Mutating a nanobody against a Rhizobium PepSY domain-containing protein

The target is a PepSY domain-containing protein from an unclassified Rhizobium.

Target sequence: MRILFTAAFASLAFSAWASPFCTKEPESVWLSDAVVRERAVATGNSVEVFKKTKGNCYEVYGRNAKGKRVEIYYHPVTGEIVEEH

Starting nanobody sequence: QVQLVESGGGLVQAGGSLRLSCAASGSTSSIFTMGWYRQAPGKERELVAAINTGDGKTYYADSVKGRFTISRDNAKNTVYLQMNSLKPEDTAVYYCAAHTLTSPGNYWGQGTQVTVSS

Predicted complex (target, then binder):
Amino acid sequence: MRILFTAAFASLAFSAWASPFCTKEPESVWLSDAVVRERAVATGNSVEVFKKTKGNCYEVYGRNAKGKRVEIYYHPVTGEIVEEH
Amino acid sequence: QVQLVESGGGLVQAGGSLRLSCAASGSTSSIFTMGWYRQAPGKERELVAAINTGDGKTYYADSVKGRFTISRDNAKNTVYLQMNSLKPEDTAVYYCAAHTLTSPGNYWGQGTQVTVSS
């Protein structure tokens, strides 16, 4: 008798949520988007897309100095680089 | 490069107070936020408080609002965390952080231990 299952729940829940969670604070306490854009450029990236994410991060999609695509998530209150691909 | 030196940690009884200090040196003109993070054993590091170096806006985690105050020295290179009404749950290593416009962008101190006994 076999049972088996499979249970694997995988739980893999999806980290592919692709975007991290950054904050629940309202935008009135966030850094201006200009500061975050300047940081992305000053660290060597072109900025092709800049947006606010569902997890309340600033997201930059662009390219580094080698032309490789990059995706950078910034904490909007502190500017911490939270995740980078 | 930015160097951060923390001080002020220690052992204190619940209900007590401590004041943490963090002095920044090096290429400090590119710093746009300074703050305090903490990490308790077995937990992830969490942001506790931050201050914008330009306009002075502050942020506090909900768990510390009303008890902790972040402030910045007039000289602009030192931040403090005044911690009042301390609870055992505040026990952690506290890290000063600076976030800069230039790479690598996130700088961390060595950490200072805060232990709150009941």
């Amino acid at each position: 008798m076999r049972i088996l299952f499979t249970a694997a729940f995988a739980s893999l829940a999806f980290s592919a949520w692709a975007s991290p969670f950054c904050t629940k604070e309202p935008e009135s306490v966030w850094l201006s988007d200009a500061v975050v854009r300047e940081r992305a450029v000053a660290t060597g990236n072109s900025v092709e897309v800049f947006k606010k994410t569902k997890g309340n991060c600033y997201e930059v999609y662009g390219r580094n100095a080698k032309g490789k695509r990059v995706e950078i998530y910034y904490h909007p209150v502190t500017g911490e680089i939270v995740e980078e691909h | 490069q930015v160097q951060l030196v923390e001080s002020g940690g220690g052992l204190v009884q619940a209900g007590g107070s401590l004041r943490l200090s963090c002095a920044a040196s090096g290429s400090t003109s590119s710093i746009f936020t300074m703050g305090w993070y903490r990490q308790a054993p077995g937990k992830e590091r969490e942001l506790v408080a931050a201050i914008n170096t330009g306009d002075g806006k502050t942020y506090y985690a909900d768990s510390v609002k009303g008890r902790f105050t972040i402030s910045r020295d007039n000289a602009k290179n030192t931040v403090y965390l005044q911690m009042n009404s301390l609870k055992p749950e505040d026990t952690a290593v506290y890290y000063c952080a600076a976030h800069t416009l230039t790479s690598p962008g996130n700088y961390w101190g060595q950490g200072t231990q805060v232990t709150v006994s009941s």

All structures and binding outcomes here are computational predictions, and none has been measured.

The first mutant carries F32Y in the nanobody's CDR1 (numbering runs sequentially along each chain). Phe32 rests against the target's Leu31, Val35, Arg39 and Gly79. The mutation is disfavored by the calculation, and the complex cannot be placed reliably. The added hydroxyl may be hard to accommodate with the interface arranged as it is here. The starting design remains the current lead.

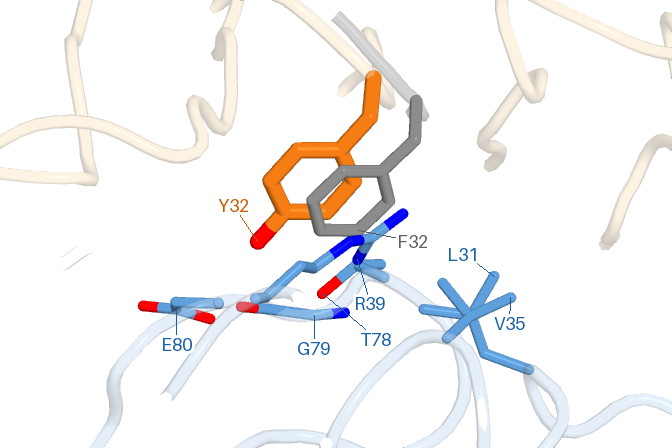
F32Y near target Leu31, Val35, Arg39 and Thr78, with the old side chain gray, the new one orange and target residues blue. Each close-up shows one of several predicted models, with close polar atoms joined by dashes; the discussion ignores those that don't recur across predictions.

L101D changes a CDR3 leucine that lies against Glu38 and Arg39 on a target helix. The predicted effect is negative, with no dependable binding mode. Aspartate could in principle pair with Arg39, but it probably gives up nonpolar packing while bringing a negative charge close to Glu38.

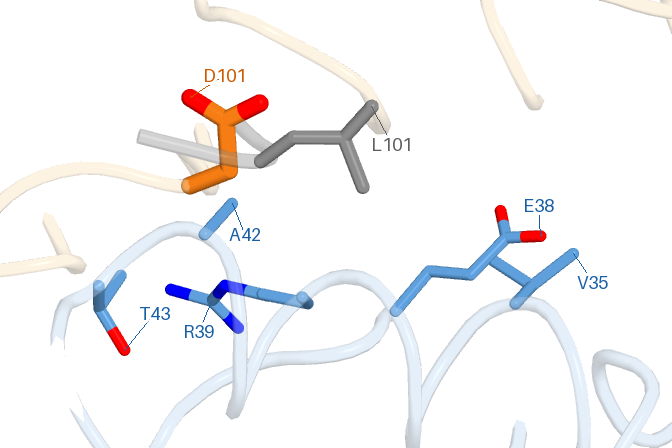
L101D beside target Val35, Glu38 and Arg39.

Next is T33Y in CDR1. Thr33 touches the target's loop residue Thr78 and hydrogen-bonds to its backbone. The mutation is predicted to diminish binding, and the model settles on no convincing complex. An aromatic ring may be too large for a position so close to the loop.

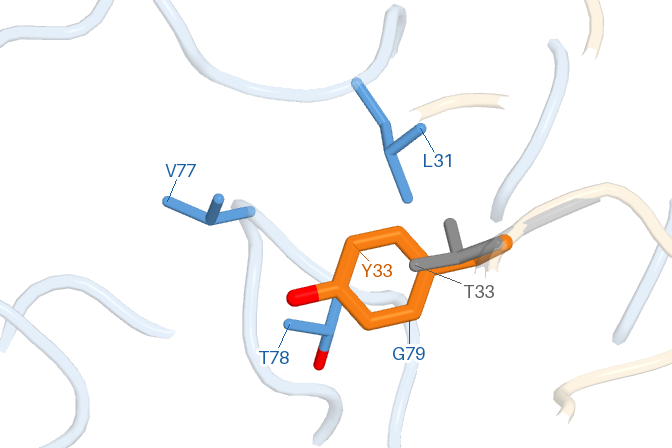
T33Y laid onto the earlier pose, near target Leu31, Val77 and Thr78.

G105I adds a branched side chain to CDR3, where Gly105 makes a backbone hydrogen bond to the target's Arg39. The calculation disfavors it and leaves the pose uncertain. Isoleucine may crowd the site or restrict a backbone shape that glycine adopts easily.

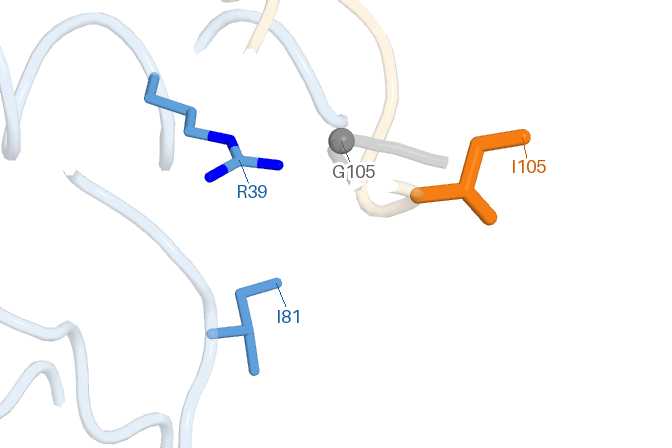
G105I beside target Arg39 and Ile81.

F32Q puts a flexible amide in place of the ring that meets the target's Leu31, Val35, Arg39 and Gly79. Binding is predicted to diminish, and no trustworthy pose emerges. Glutamine is presumably a poor cover for this largely nonpolar patch.

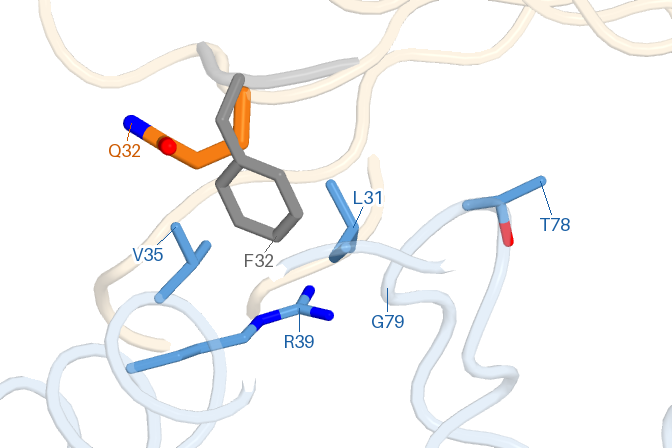
F32Q laid onto the earlier pose, near target Leu31, Val35 and Arg39.

In CDR2, K57Q removes the charge from a lysine that hydrogen-bonds to the backbone of the target's Ser28. The predicted effect is about neutral. Gln57 only grazes Ser28 and Val29, while the nanobody's framework Tyr37 gains a hydrogen bond to target Thr78. The lysine's bond seems either minor or compensated, and the mutation is not kept.

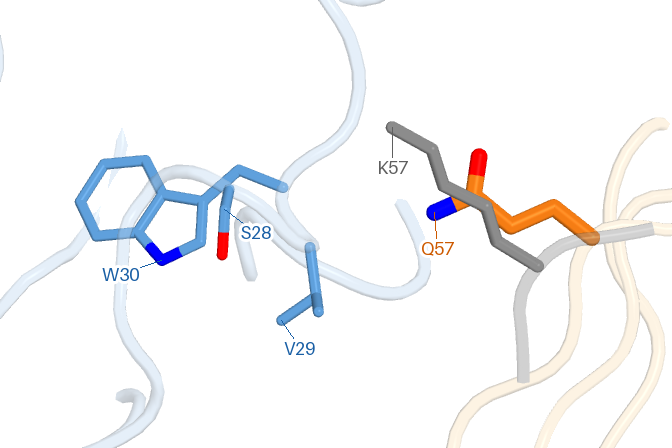
K57Q near target Ser28, Val29 and Trp30.

T33N offers another small polar residue in place of the threonine bonded to the backbone of target Thr78. Predicted binding is essentially unchanged. Asn33 still touches Thr78 but lacks the hydrogen bond, and the nanobody also loses the packing of Phe32 on target Leu31 and of Tyr37 on target Glu80. That hydrogen bond therefore looks dispensable. The starting design is still the current lead.

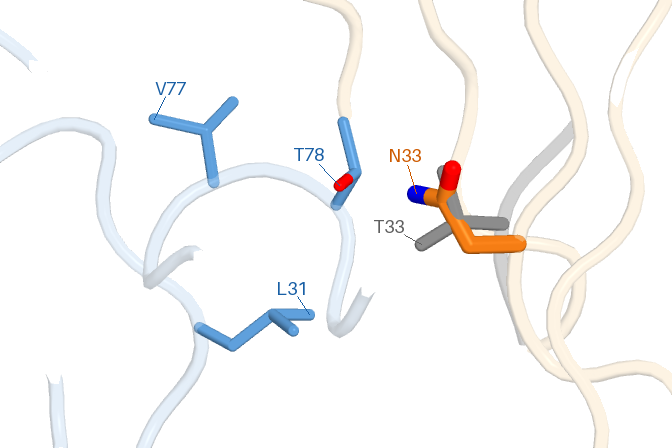
T33N near target Leu31, Val77 and Thr78.

T33K brings a long, positive side chain to the same contact with target Thr78. This mutant is disfavored by the calculation, which finds no reliable arrangement for the pair. Lysine may be too long, or its charge may lack a partner in the uncharged stretch around Thr78.

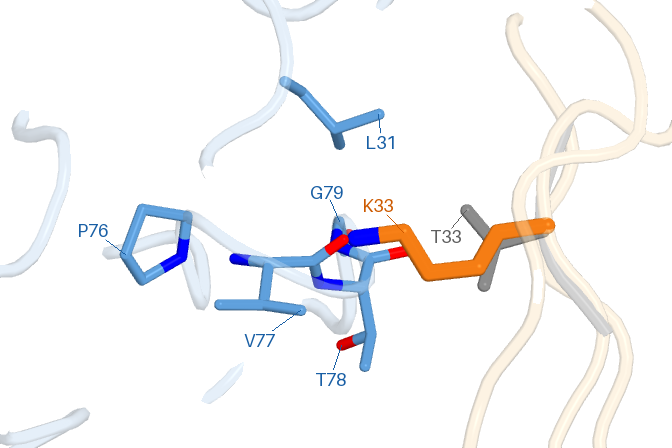
T33K laid onto the earlier pose, near target Leu31, Val77, Thr78 and Gly79.

With T33L, the threonine that packs and bonds against target Thr78 becomes purely nonpolar. The mutation is predicted to boost binding. Leu33 keeps the packing without the hydrogen bond, while nanobody Phe32 loses touch with target Gly79 and nanobody His99 with Thr78. These contacts do not explain the gain, though a medium-sized hydrophobic residue plausibly fits the loop better than polar or longer ones. The T33L mutant becomes the current lead.

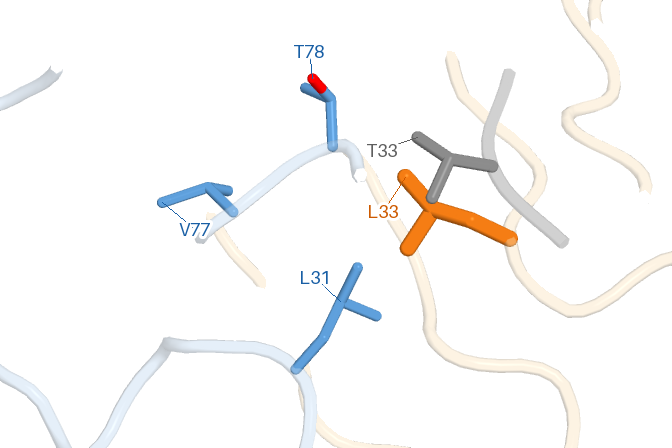
T33L near target Leu31, Val77 and Thr78.

On this background, F32V shrinks the ring that now contacts the target's Leu31, Val35 and Arg39. The predicted effect is strongly negative, and the binding mode is unresolved. Valine is nonpolar but probably too short to span those residues.

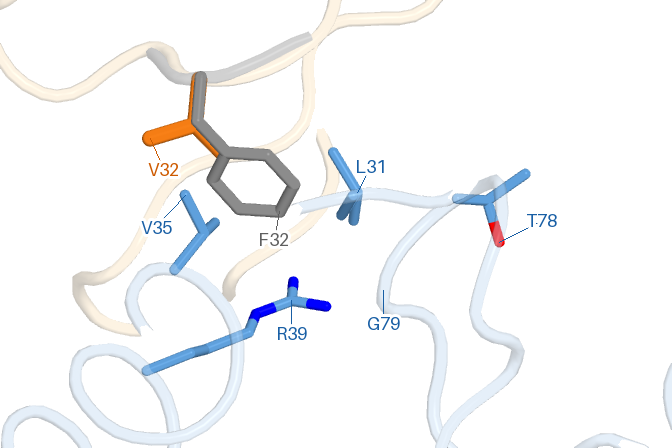
F32V laid onto the earlier pose, near target Leu31, Val35 and Arg39.

K57E reverses the charge of a CDR2 lysine that, in the current lead, only brushes the target's Ser28 and Trp30. The calculation shows little preference either way. The nanobody docks differently, however, with Glu57 close to the like-charged target Glu38. The contacts do not show why this is tolerated, and the changed pose makes it a poor test of the original site. Lys57 stays.

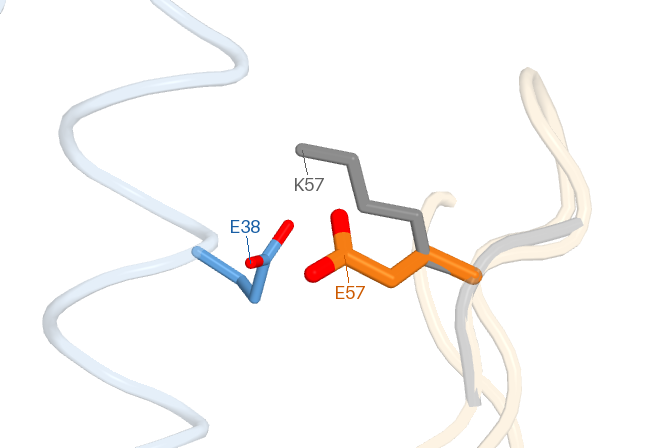
K57E near target Glu38, with the old binder laid onto the new pose.

F32W enlarges the aromatic group lying on the target's Leu31, Val35 and Arg39. It is heavily disfavored by the calculation, and no credible complex forms. The double ring is likely too bulky for the space between the target's helix and its Thr78 loop.

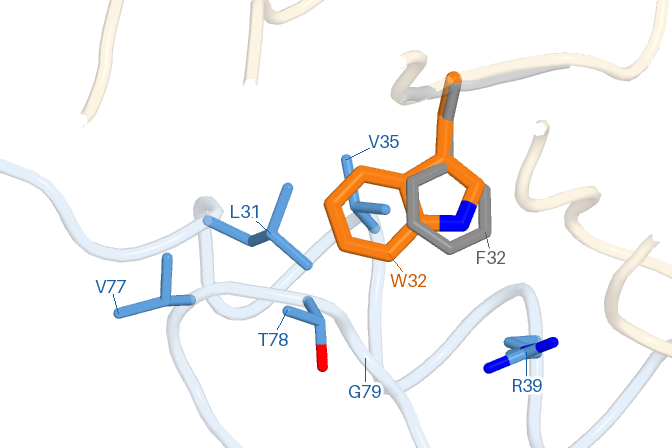
F32W laid onto the earlier pose, near target Leu31, Val35, Arg39 and Thr78.

F32Q is now tried alongside Leu33, again replacing the phenyl contact with target Leu31, Val35 and Arg39. It is predicted to diminish binding sharply, with no well-defined pose. The result on both backgrounds suggests that an amide cannot stand in for the ring's flat, nonpolar face.

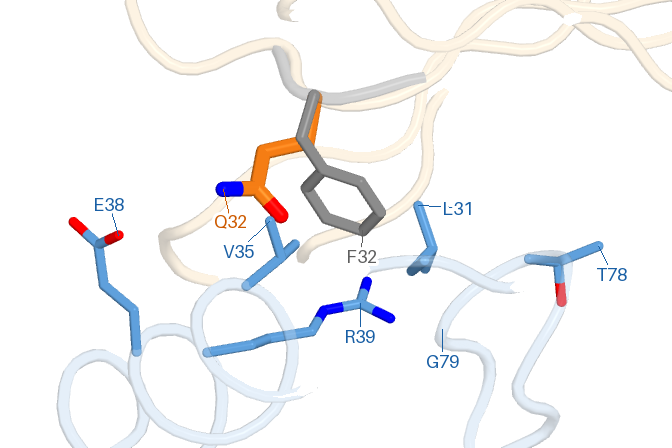
F32Q laid onto the earlier pose, near target Leu31, Val35, Glu38 and Arg39.

N106T alters a CDR3 asparagine that hydrogen-bonds to the target's Arg39. The predicted effect is large and positive. Thr106 bonds to target Glu80 instead, and nanobody Phe32 trades its contact with Arg39 for contacts with Thr78 and Gly79. The backbone bonds from nanobody Thr100 and Gly105 to Arg39 also disappear. A short hydroxyl side chain suits a carboxylate partner, but the benefit may come from the broader shift toward the target's Thr78–Glu80 loop. The mutant with T33L and N106T is now the current lead.

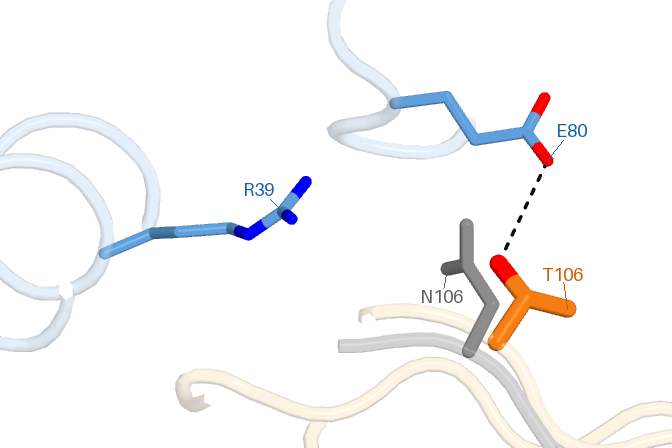
N106T beside target Arg39 and Glu80.

F32Y is made on this lead, where Phe32 sits against the target's Leu31, Val35, Thr78 and Gly79. The mutation is favored by the calculation. Tyr32 keeps all of those contacts, reaches Arg39 as well and hydrogen-bonds to the backbone of Thr78, while nanobody Thr100 regains its backbone bond to Arg39. The same mutation was disfavored in the starting design, so T33L, N106T or both probably position the ring where its hydroxyl finds a partner. F32Y is carried into the current lead.

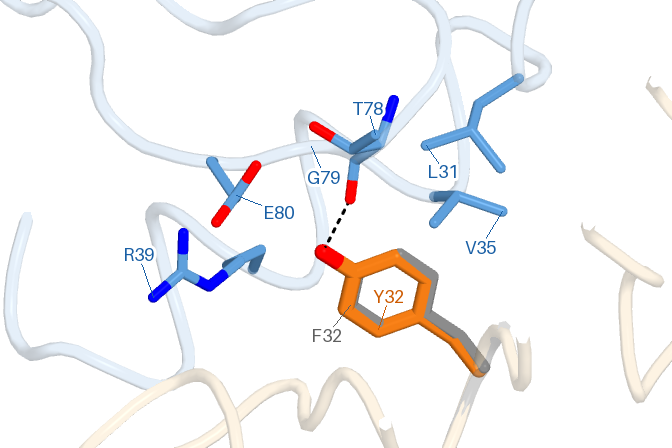
F32Y near target Leu31, Val35, Arg39, Thr78 and Gly79.

Y32W replaces the tyrosine that bridges the target's Leu31, Val35, Arg39, Thr78 and Gly79 and bonds to the Thr78 backbone. Predicted binding is greatly diminished, and the model cannot dock the nanobody with any certainty. Tryptophan removes the hydroxyl and, as before, seems too wide for the site.

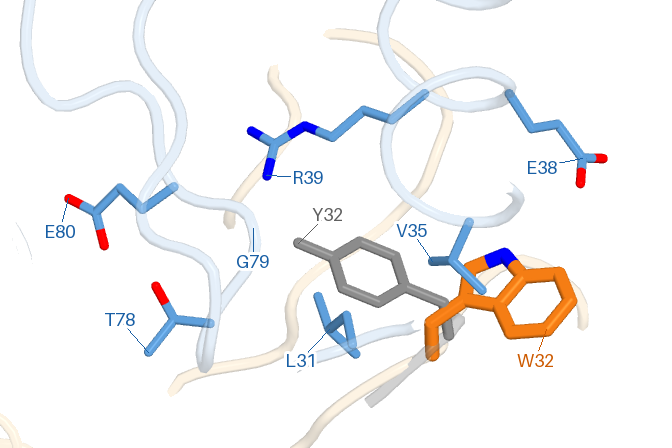
Y32W near target Leu31, Val35, Arg39, Thr78 and Gly79.

The best design overall combines T33L, N106T and F32Y. It is predicted to bind far better than the starting nanobody, and its interface is modelled with confidence.

Final nanobody sequence: QVQLVESGGGLVQAGGSLRLSCAASGSTSSIYLMGWYRQAPGKERELVAAINTGDGKTYYADSVKGRFTISRDNAKNTVYLQMNSLKPEDTAVYYCAAHTLTSPGTYWGQGTQVTVSS

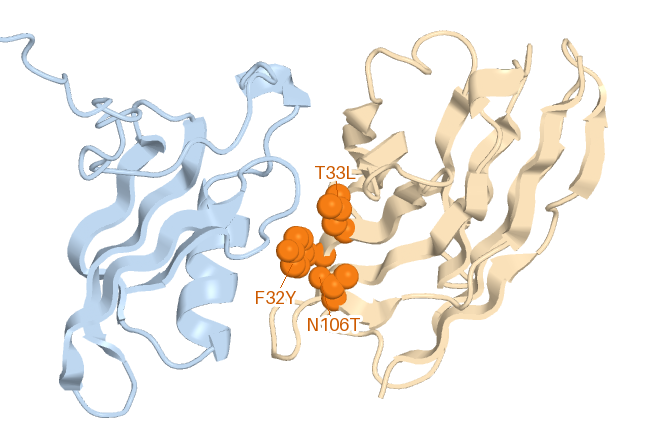
The final complex, with the target pale blue, the nanobody pale orange and the side chains that differ from the start as orange spheres.

For this target, the predictions favor a binder that covers the surface between the helix bearing Val35, Glu38 and Arg39 and the loop from Val77 to Glu80. Binder position 32 is central and calls for a single aromatic ring, with tyrosine preferred once Leu33 and Thr106 are present. Valine, glutamine and tryptophan are disfavored there. Position 33 does best with a medium nonpolar side chain against target Thr78, tolerates asparagine, and should avoid tyrosine and lysine.

In CDR3, the predictions favor leucine over aspartate at 101, against target Glu38 and Arg39, and glycine over isoleucine at 105. Threonine is preferred to asparagine at 106, although its bond to target Glu80 is not seen in the final model. Position 57 appears permissive, though glutamate changes the pose. The binder's Tyr59 (on target Glu25, Val29 and Val77), His99 (on Glu80) and Thr100 (on Arg39) complete the interface but are untested, as is Asp62, which sits near the like-charged target Glu25. Overall, the predictions favor side chains of well-matched size over added bulk or charge at the center, with each judged in the context of the mutations already made.